# Shaping a minibinder around an acetyltransferase's tryptophan

A tryptophan projects from a strand of ribosomal protein S18-alanine N-acetyltransferase from Gemmatimonadota, offering a broad aromatic surface near several acidic residues. This protein is our target, and we approach it with a helical minibinder of 66 residues.

Target sequence: MAAAEGVAPATVRAMRPADLDAVMLIERRSFTAPWEESTFRGLMRRPSAALLVAEFEDELAGYSVMWFAADEGELGDIAVTPERRGTGVGRLLLRESIAVAVSRGTRALYLEVRETNEVARRLYATFGFAVVGVRKLYYTEPVEDAIVMKLALQDEVR

Starting binder: SDEEIEEELYEILKDMSDKEIIDFFEELNDEYERTGDEEIARAAKIVMRLFFRMAGINYRYFYVAR

Nothing here is measured; all structures and outcomes are computed predictions. Mutations always refer to the binder, and each mutant is built on and compared with the running best.

## I22M+E26D+M48R+N58G

This mutant is a keeper, predicted to bind better than the start. On helix 3, Arg48 keeps much of methionine's packing, hydrogen-bonds to the backbone of target Trp67 and Glu72, and forms a salt bridge with target Glu74. On helix 2, flexible Met22 extends isoleucine's contacts to target Thr39, Gly42 and Arg46. Binder Asp26 gives up a hydrogen bond to target Ser48 and pairs with Arg46, while binder Gly58 bonds through its backbone to target Arg114, leaving Thr140.

Better charge matching plausibly helps, though no mutation is isolated. All four carry forward.

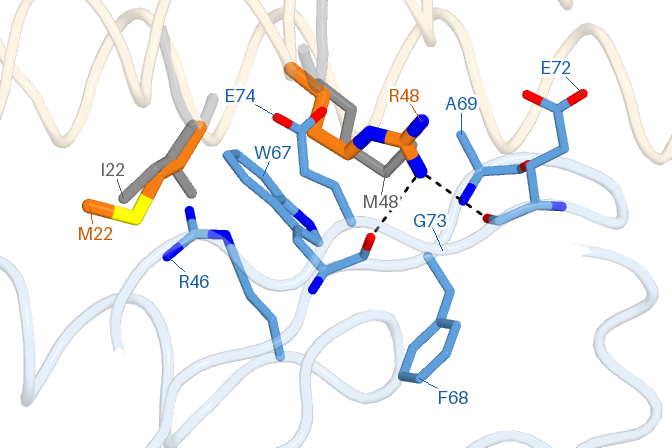
M48R and I22M near target Arg46, Trp67 and Glu74, with old side chains gray, new ones orange and target residues blue. These views use one predicted model apiece and draw its polar contacts as dashes; only those that persist from model to model count as bonds in the text.

## F25W+G56L+G58A+Y63I

On this prediction, these mutations would make binding much weaker. No reliable arrangement emerges. Binder Phe25 had rested on target Trp67 and Ala69, and binder Gly56 lay just beside target Trp35, so added bulk may crowd either spot.

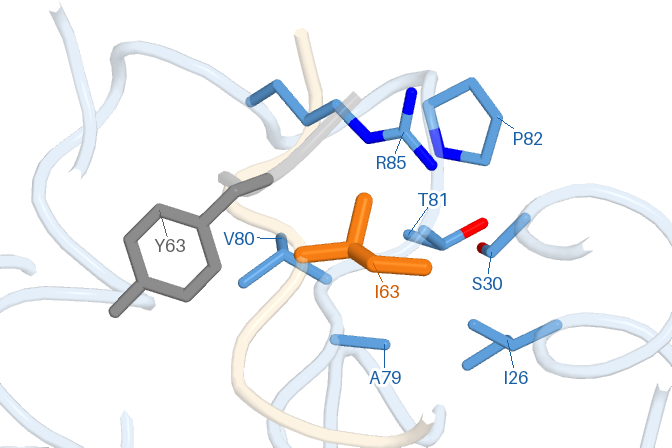
Y63I, overlaid on the earlier pose, near target Ile26, Val80 and Arg85.

## R48L+F52R+Y59K

Taken as a whole, this mutant is expected to bind far less tightly. Its placement is uncertain, so we reason from the old contacts. Leucine cannot reproduce the polar bonds of binder Arg48, and F52R brings a charge where a ring sat against target Trp35 and Trp67.

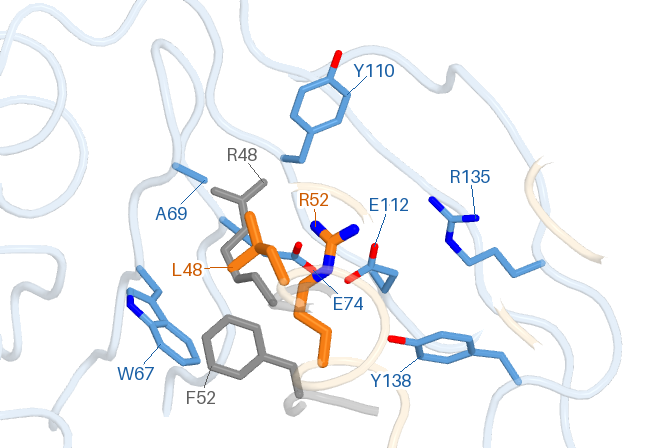
F52R and R48L, overlaid on the earlier pose, near target Trp67, Glu74 and Arg135.

## D26A+A44L+K45L+R49F

These mutations severely compromise predicted affinity, leaving no dependable pose. Binder Asp26 and Lys45 had formed salt bridges with target Arg46 and Glu72, respectively. Losing them may outweigh any relief from removing binder Arg49's charge beside target Arg135.

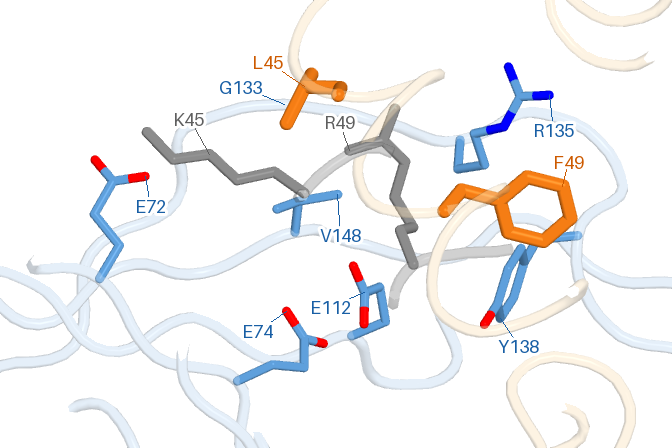
R49F and K45L near target Glu72, Glu74 and Arg135.

## A55L+G56A+I57Q+Y63K

The modelled complex holds together far more tightly than the running best. The binder shifts, and the end of helix 3 engages the target's loops. Leu55 reaches beyond target Trp35 to Thr39, and Ala56 sets its new methyl against target Tyr138 and Tyr139. Gln57 exchanges backbone bonding with target Thr140 for hydrogen bonds to the backbone of Leu137 and Tyr138. Unchanged binder Arg53 now bonds to target Lys136 and Tyr138, while binder Lys63 has no regular partner.

A closer fit to these loops probably explains the gain. All four mutations carry forward.

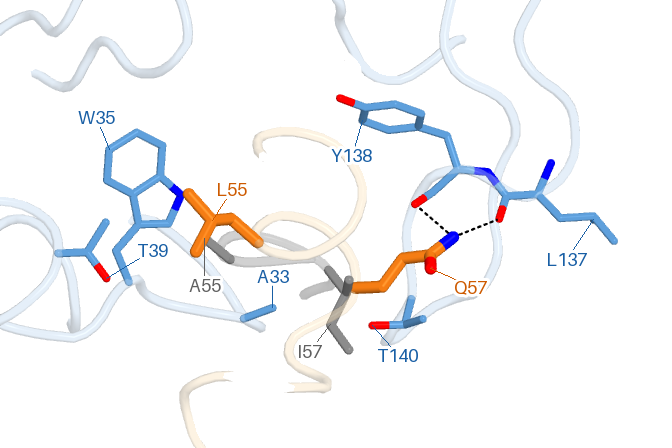
I57Q and A55L near target Trp35, Thr39, Leu137 and Tyr138.

## M22S+D26H+R48H

Set against the running best, predicted affinity comes out far behind, and the binder cannot be placed with confidence. Serine is probably too small to cover Met22's patch, and mostly neutral histidines are poor partners for target Arg46 and Glu72.

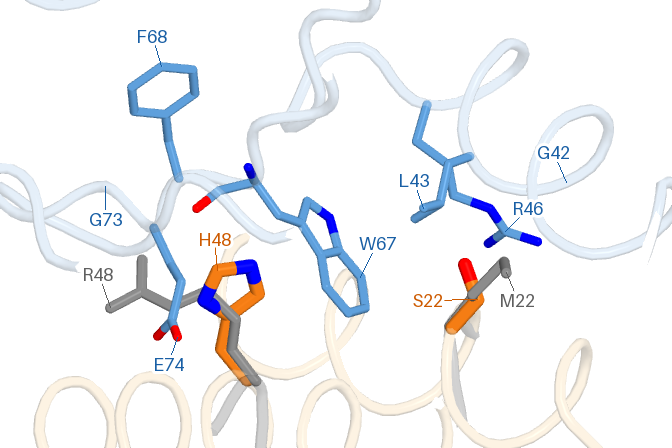
R48H and M22S, overlaid on the earlier pose, near target Leu43, Arg46 and Trp67.

## F25P+A44L+R53D

This mutant is one to drop, predicted to bind much worse. Without a trustworthy pose, we can only infer why. Proline removes a ring from target Trp67 and may distort binder helix 2, while aspartate lacks arginine's reach toward the backbone of target Lys136.

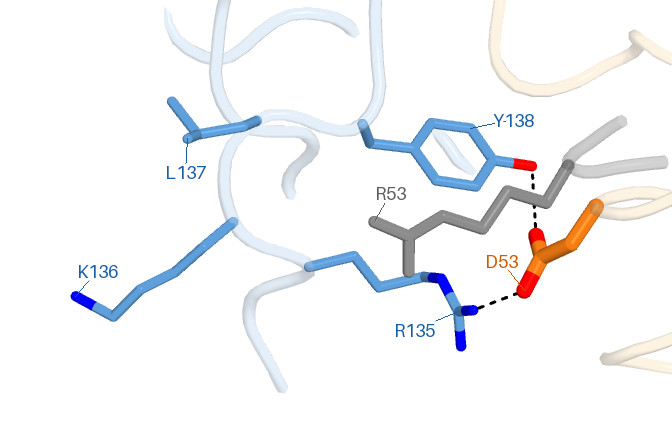
R53D near target Arg135, Lys136 and Tyr138.

## R53S+L55R+F62V

On this prediction, binding would be about the same. Binder Ser53 still touches target Tyr138, binder Arg55 stays on target Trp35, and position 62 remains unengaged. As the pose shifts, binder Gln57 trades its loop hydrogen bonds for contacts with target Glu27 and Phe31, which may compensate. The running best stands.

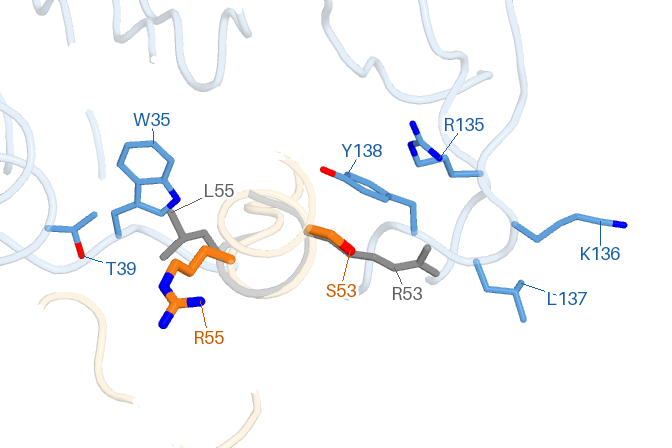
R53S and L55R near target Trp35, Lys136 and Tyr138.

## F25Y+F51T+F52L

Taken together, these mutations are expected to loosen binding. Tyr25 adds hydrogen bonds to the backbone of target Phe68 and Ala69. However, binder Thr51 loses target Thr39, and binder Leu52 and Met22 both lose target Trp67. The new polar bonds apparently cannot repay the thinner packing.

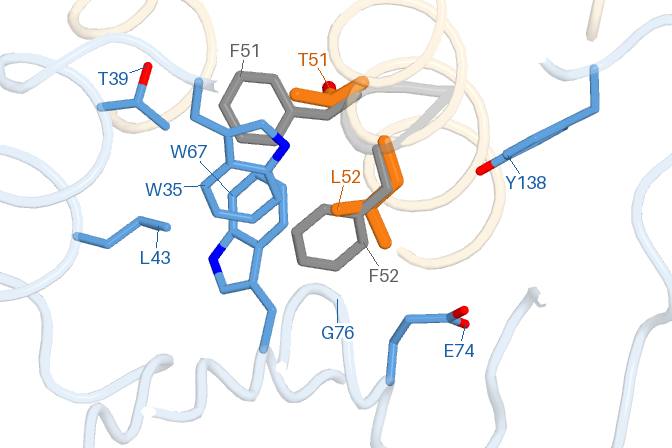
F52L and F51T near target Trp35, Thr39 and Trp67.

## K19R+R48E+F51E

These mutations sharply reduce computed affinity, and no convincing pose remains. Binder Lys19 had only grazed the target, making the glutamates likelier causes. One reverses the charge facing target Glu72, and the other puts an acid where a ring covered target Trp67.

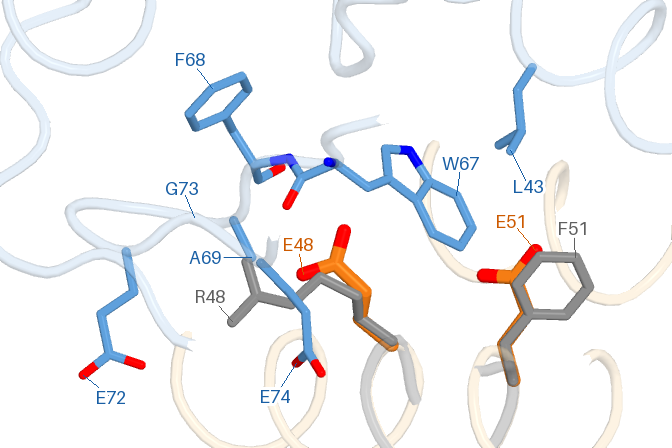
R48E and F51E, overlaid on the earlier pose, near target Trp67, Glu72 and Glu74.

## I5L+A44M+F62K

This complex is predicted to bind more tightly than the running best. On helix 3, Met44 settles against target Ala69, which alanine scarcely reached. Binder positions 5 and 62 make no lasting target contact before or after. The added packing is thus the visible explanation, although it is not tested alone. All three mutations carry forward.

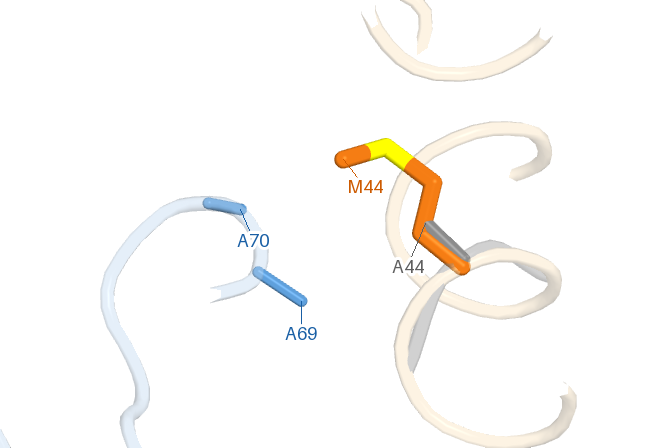
A44M near target Ala69 and Ala70.

## Y10F+R48M+R53K+Y61K

Predicted affinity comes out about even, so the running best stays. Binder Met48 replaces arginine's polar bonds with wider packing that includes target Phe68 and Ala69, apparently a fair exchange. Binder Lys53 keeps target Tyr138 but releases Lys136. Binder Lys61 trades target Glu36 for the backbone of Pro34, and position 10 stays outside the interface.

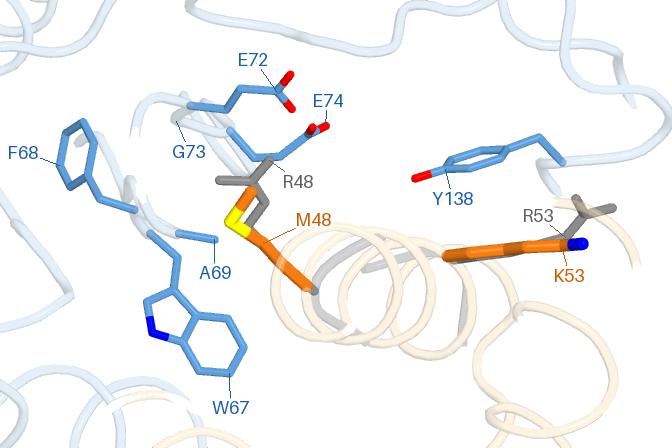
R48M and R53K near target Trp67, Phe68 and Tyr138.

## D18S+M22L+R48E+R53M

We drop this mutant, which is modelled to bind far worse. Binder Glu48 sits close to target Glu74 and loses the bridge to Glu72, suggesting charge repulsion. Binder Ser18 preserves the hydrogen bond to target Thr39, but binder Leu22 no longer reaches that residue, and Met53 cannot hydrogen-bond to target Lys136 as arginine did.

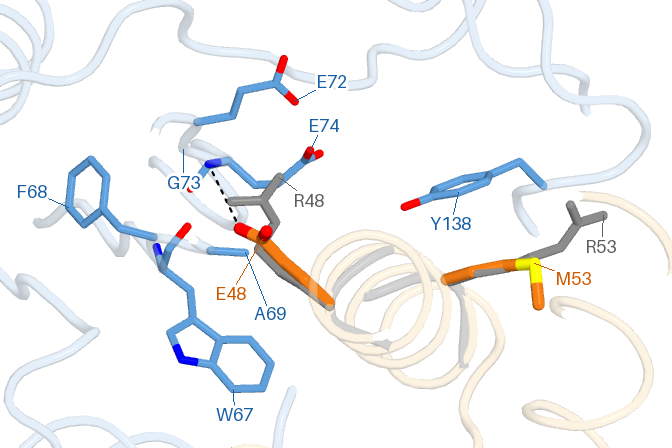
R48E and R53M near target Glu72, Glu74 and Tyr138.

## L13M+R48M+R53K+Y61K

By this prediction, binding would hardly change, and the running best is retained. Binder Met48 again spreads over the target's strands, and Lys53 holds target Tyr138. Binder Met13 and Lys61 find no steady partner, while Arg49 gains a salt bridge to target Glu72. Position 48 therefore seems able to manage without a positive charge.

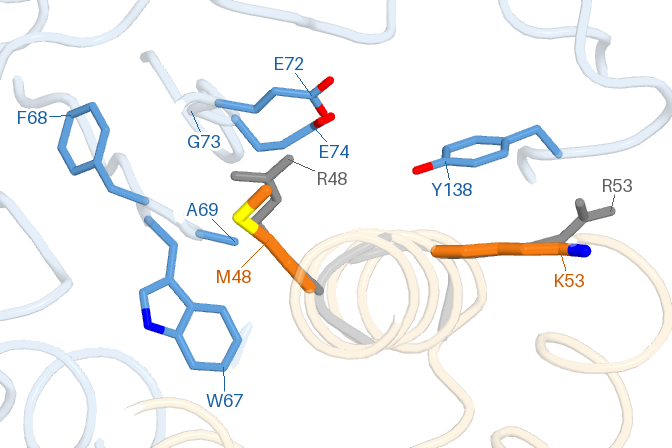
R48M and R53K near target Ala69, Glu72 and Tyr138.

## D26E+M44Y+R48Q+R49L

As a whole, this mutant is expected to bind far less tightly. Binder Glu26, Tyr44 and Leu49 keep their neighbors, but Gln48 retains only target Trp67. Binder Lys45 also loses its bridge to target Asp71, and Phe51 leaves target Thr39. A weaker hold on the acidic patch is a likely cause.

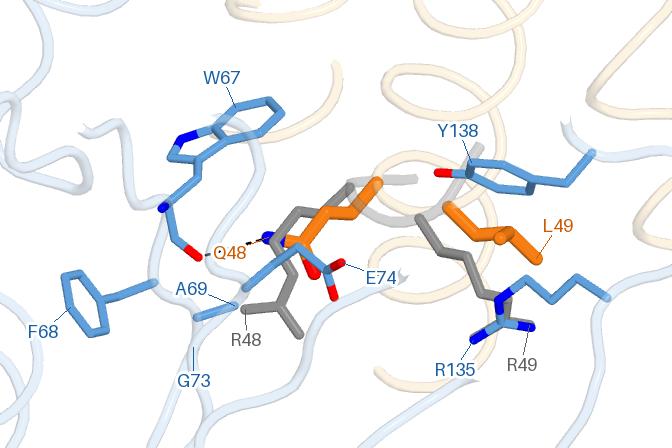
R48Q and R49L near target Trp67, Glu74 and Arg135.

## F25L+A41W+L55N

These mutations greatly compromise modelled affinity. Binder Leu25 keeps phenylalanine's partners and Trp41 leans on target Ala70, but Asn55 loses target Thr39. Binder Lys45, Arg48 and Arg53 each shed a polar contact too. The contacts do not reveal which mutation drives these scattered losses.

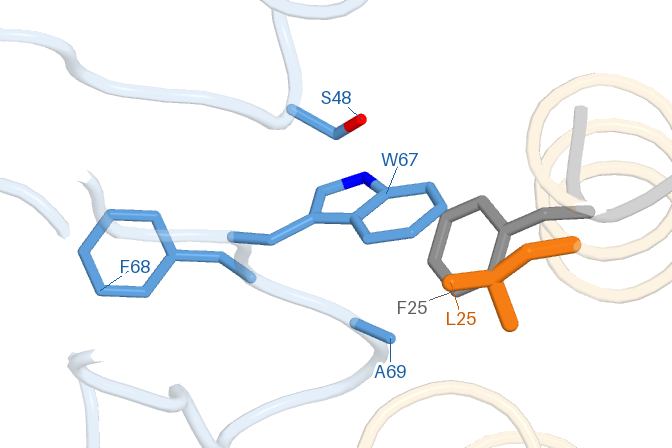
F25L near target Ser48, Trp67 and Ala69.

## D18S+M22R+D23E+L55K

The predicted complex is much weaker than the running best. Binder Arg22 leaves target Trp67 and brings like charge beside target Arg46, just as binder Glu23 loses the salt bridge there. Ser18 still bonds to target Thr39, and Lys55 gains bridges to target Glu27 and Asp77, seemingly too little to compensate.

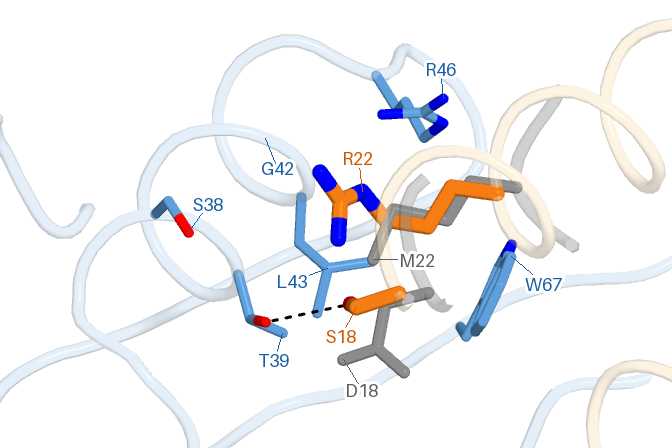
M22R and D18S near target Thr39, Arg46 and Trp67.

## What this target wants

The best design overall is the I5L+A44M+F62K mutant, which inherits I22M+E26D+M48R+N58G and A55L+G56A+I57Q+Y63K. It is predicted to bind far better than the start, with a confidently modelled interface.

Final binder: SDEELEEELYEILKDMSDKEIMDFFDELNDEYERTGDEEIARAMKIVRRLFFRMLAQGYRYKKVAR

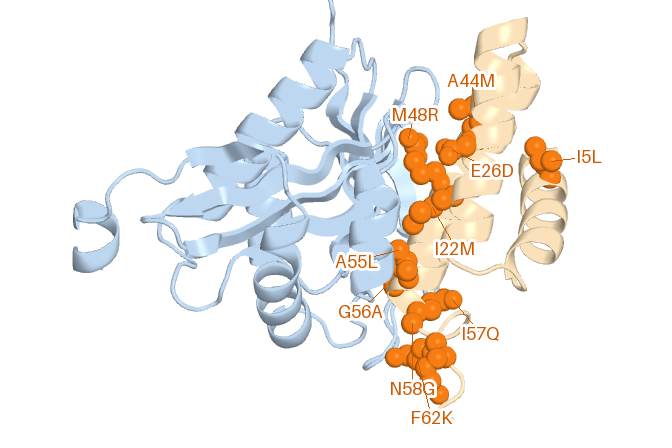
The final complex, with the target pale blue, the binder pale orange and side chains that differ from the start as orange spheres.

The predictions favor hydrophobic cover for target Trp67 and Trp35, supplied by binder Met22, Phe25, Phe51, Phe52 and Leu55, with Met44 on target Ala69. Around this core they favor complementary charges: binder Asp23 and Asp26 at target Arg46, and binder Lys45 at target Asp71 and Glu72. Binder position 48 suits a long arginine or methionine. Small Ala56 and hydrogen-bonding Gln57 fit the target's Tyr138 loop, while binder position 53 tolerates lysine or serine in the combinations tried.

Because mutations come in groups, the cautions are inferences. The predictions argue against acids or shorter side chains at binder position 48, serine or positive charge at 22, replacing the phenylalanines at 25, 51 and 52, and stripping away the surrounding salt bridges.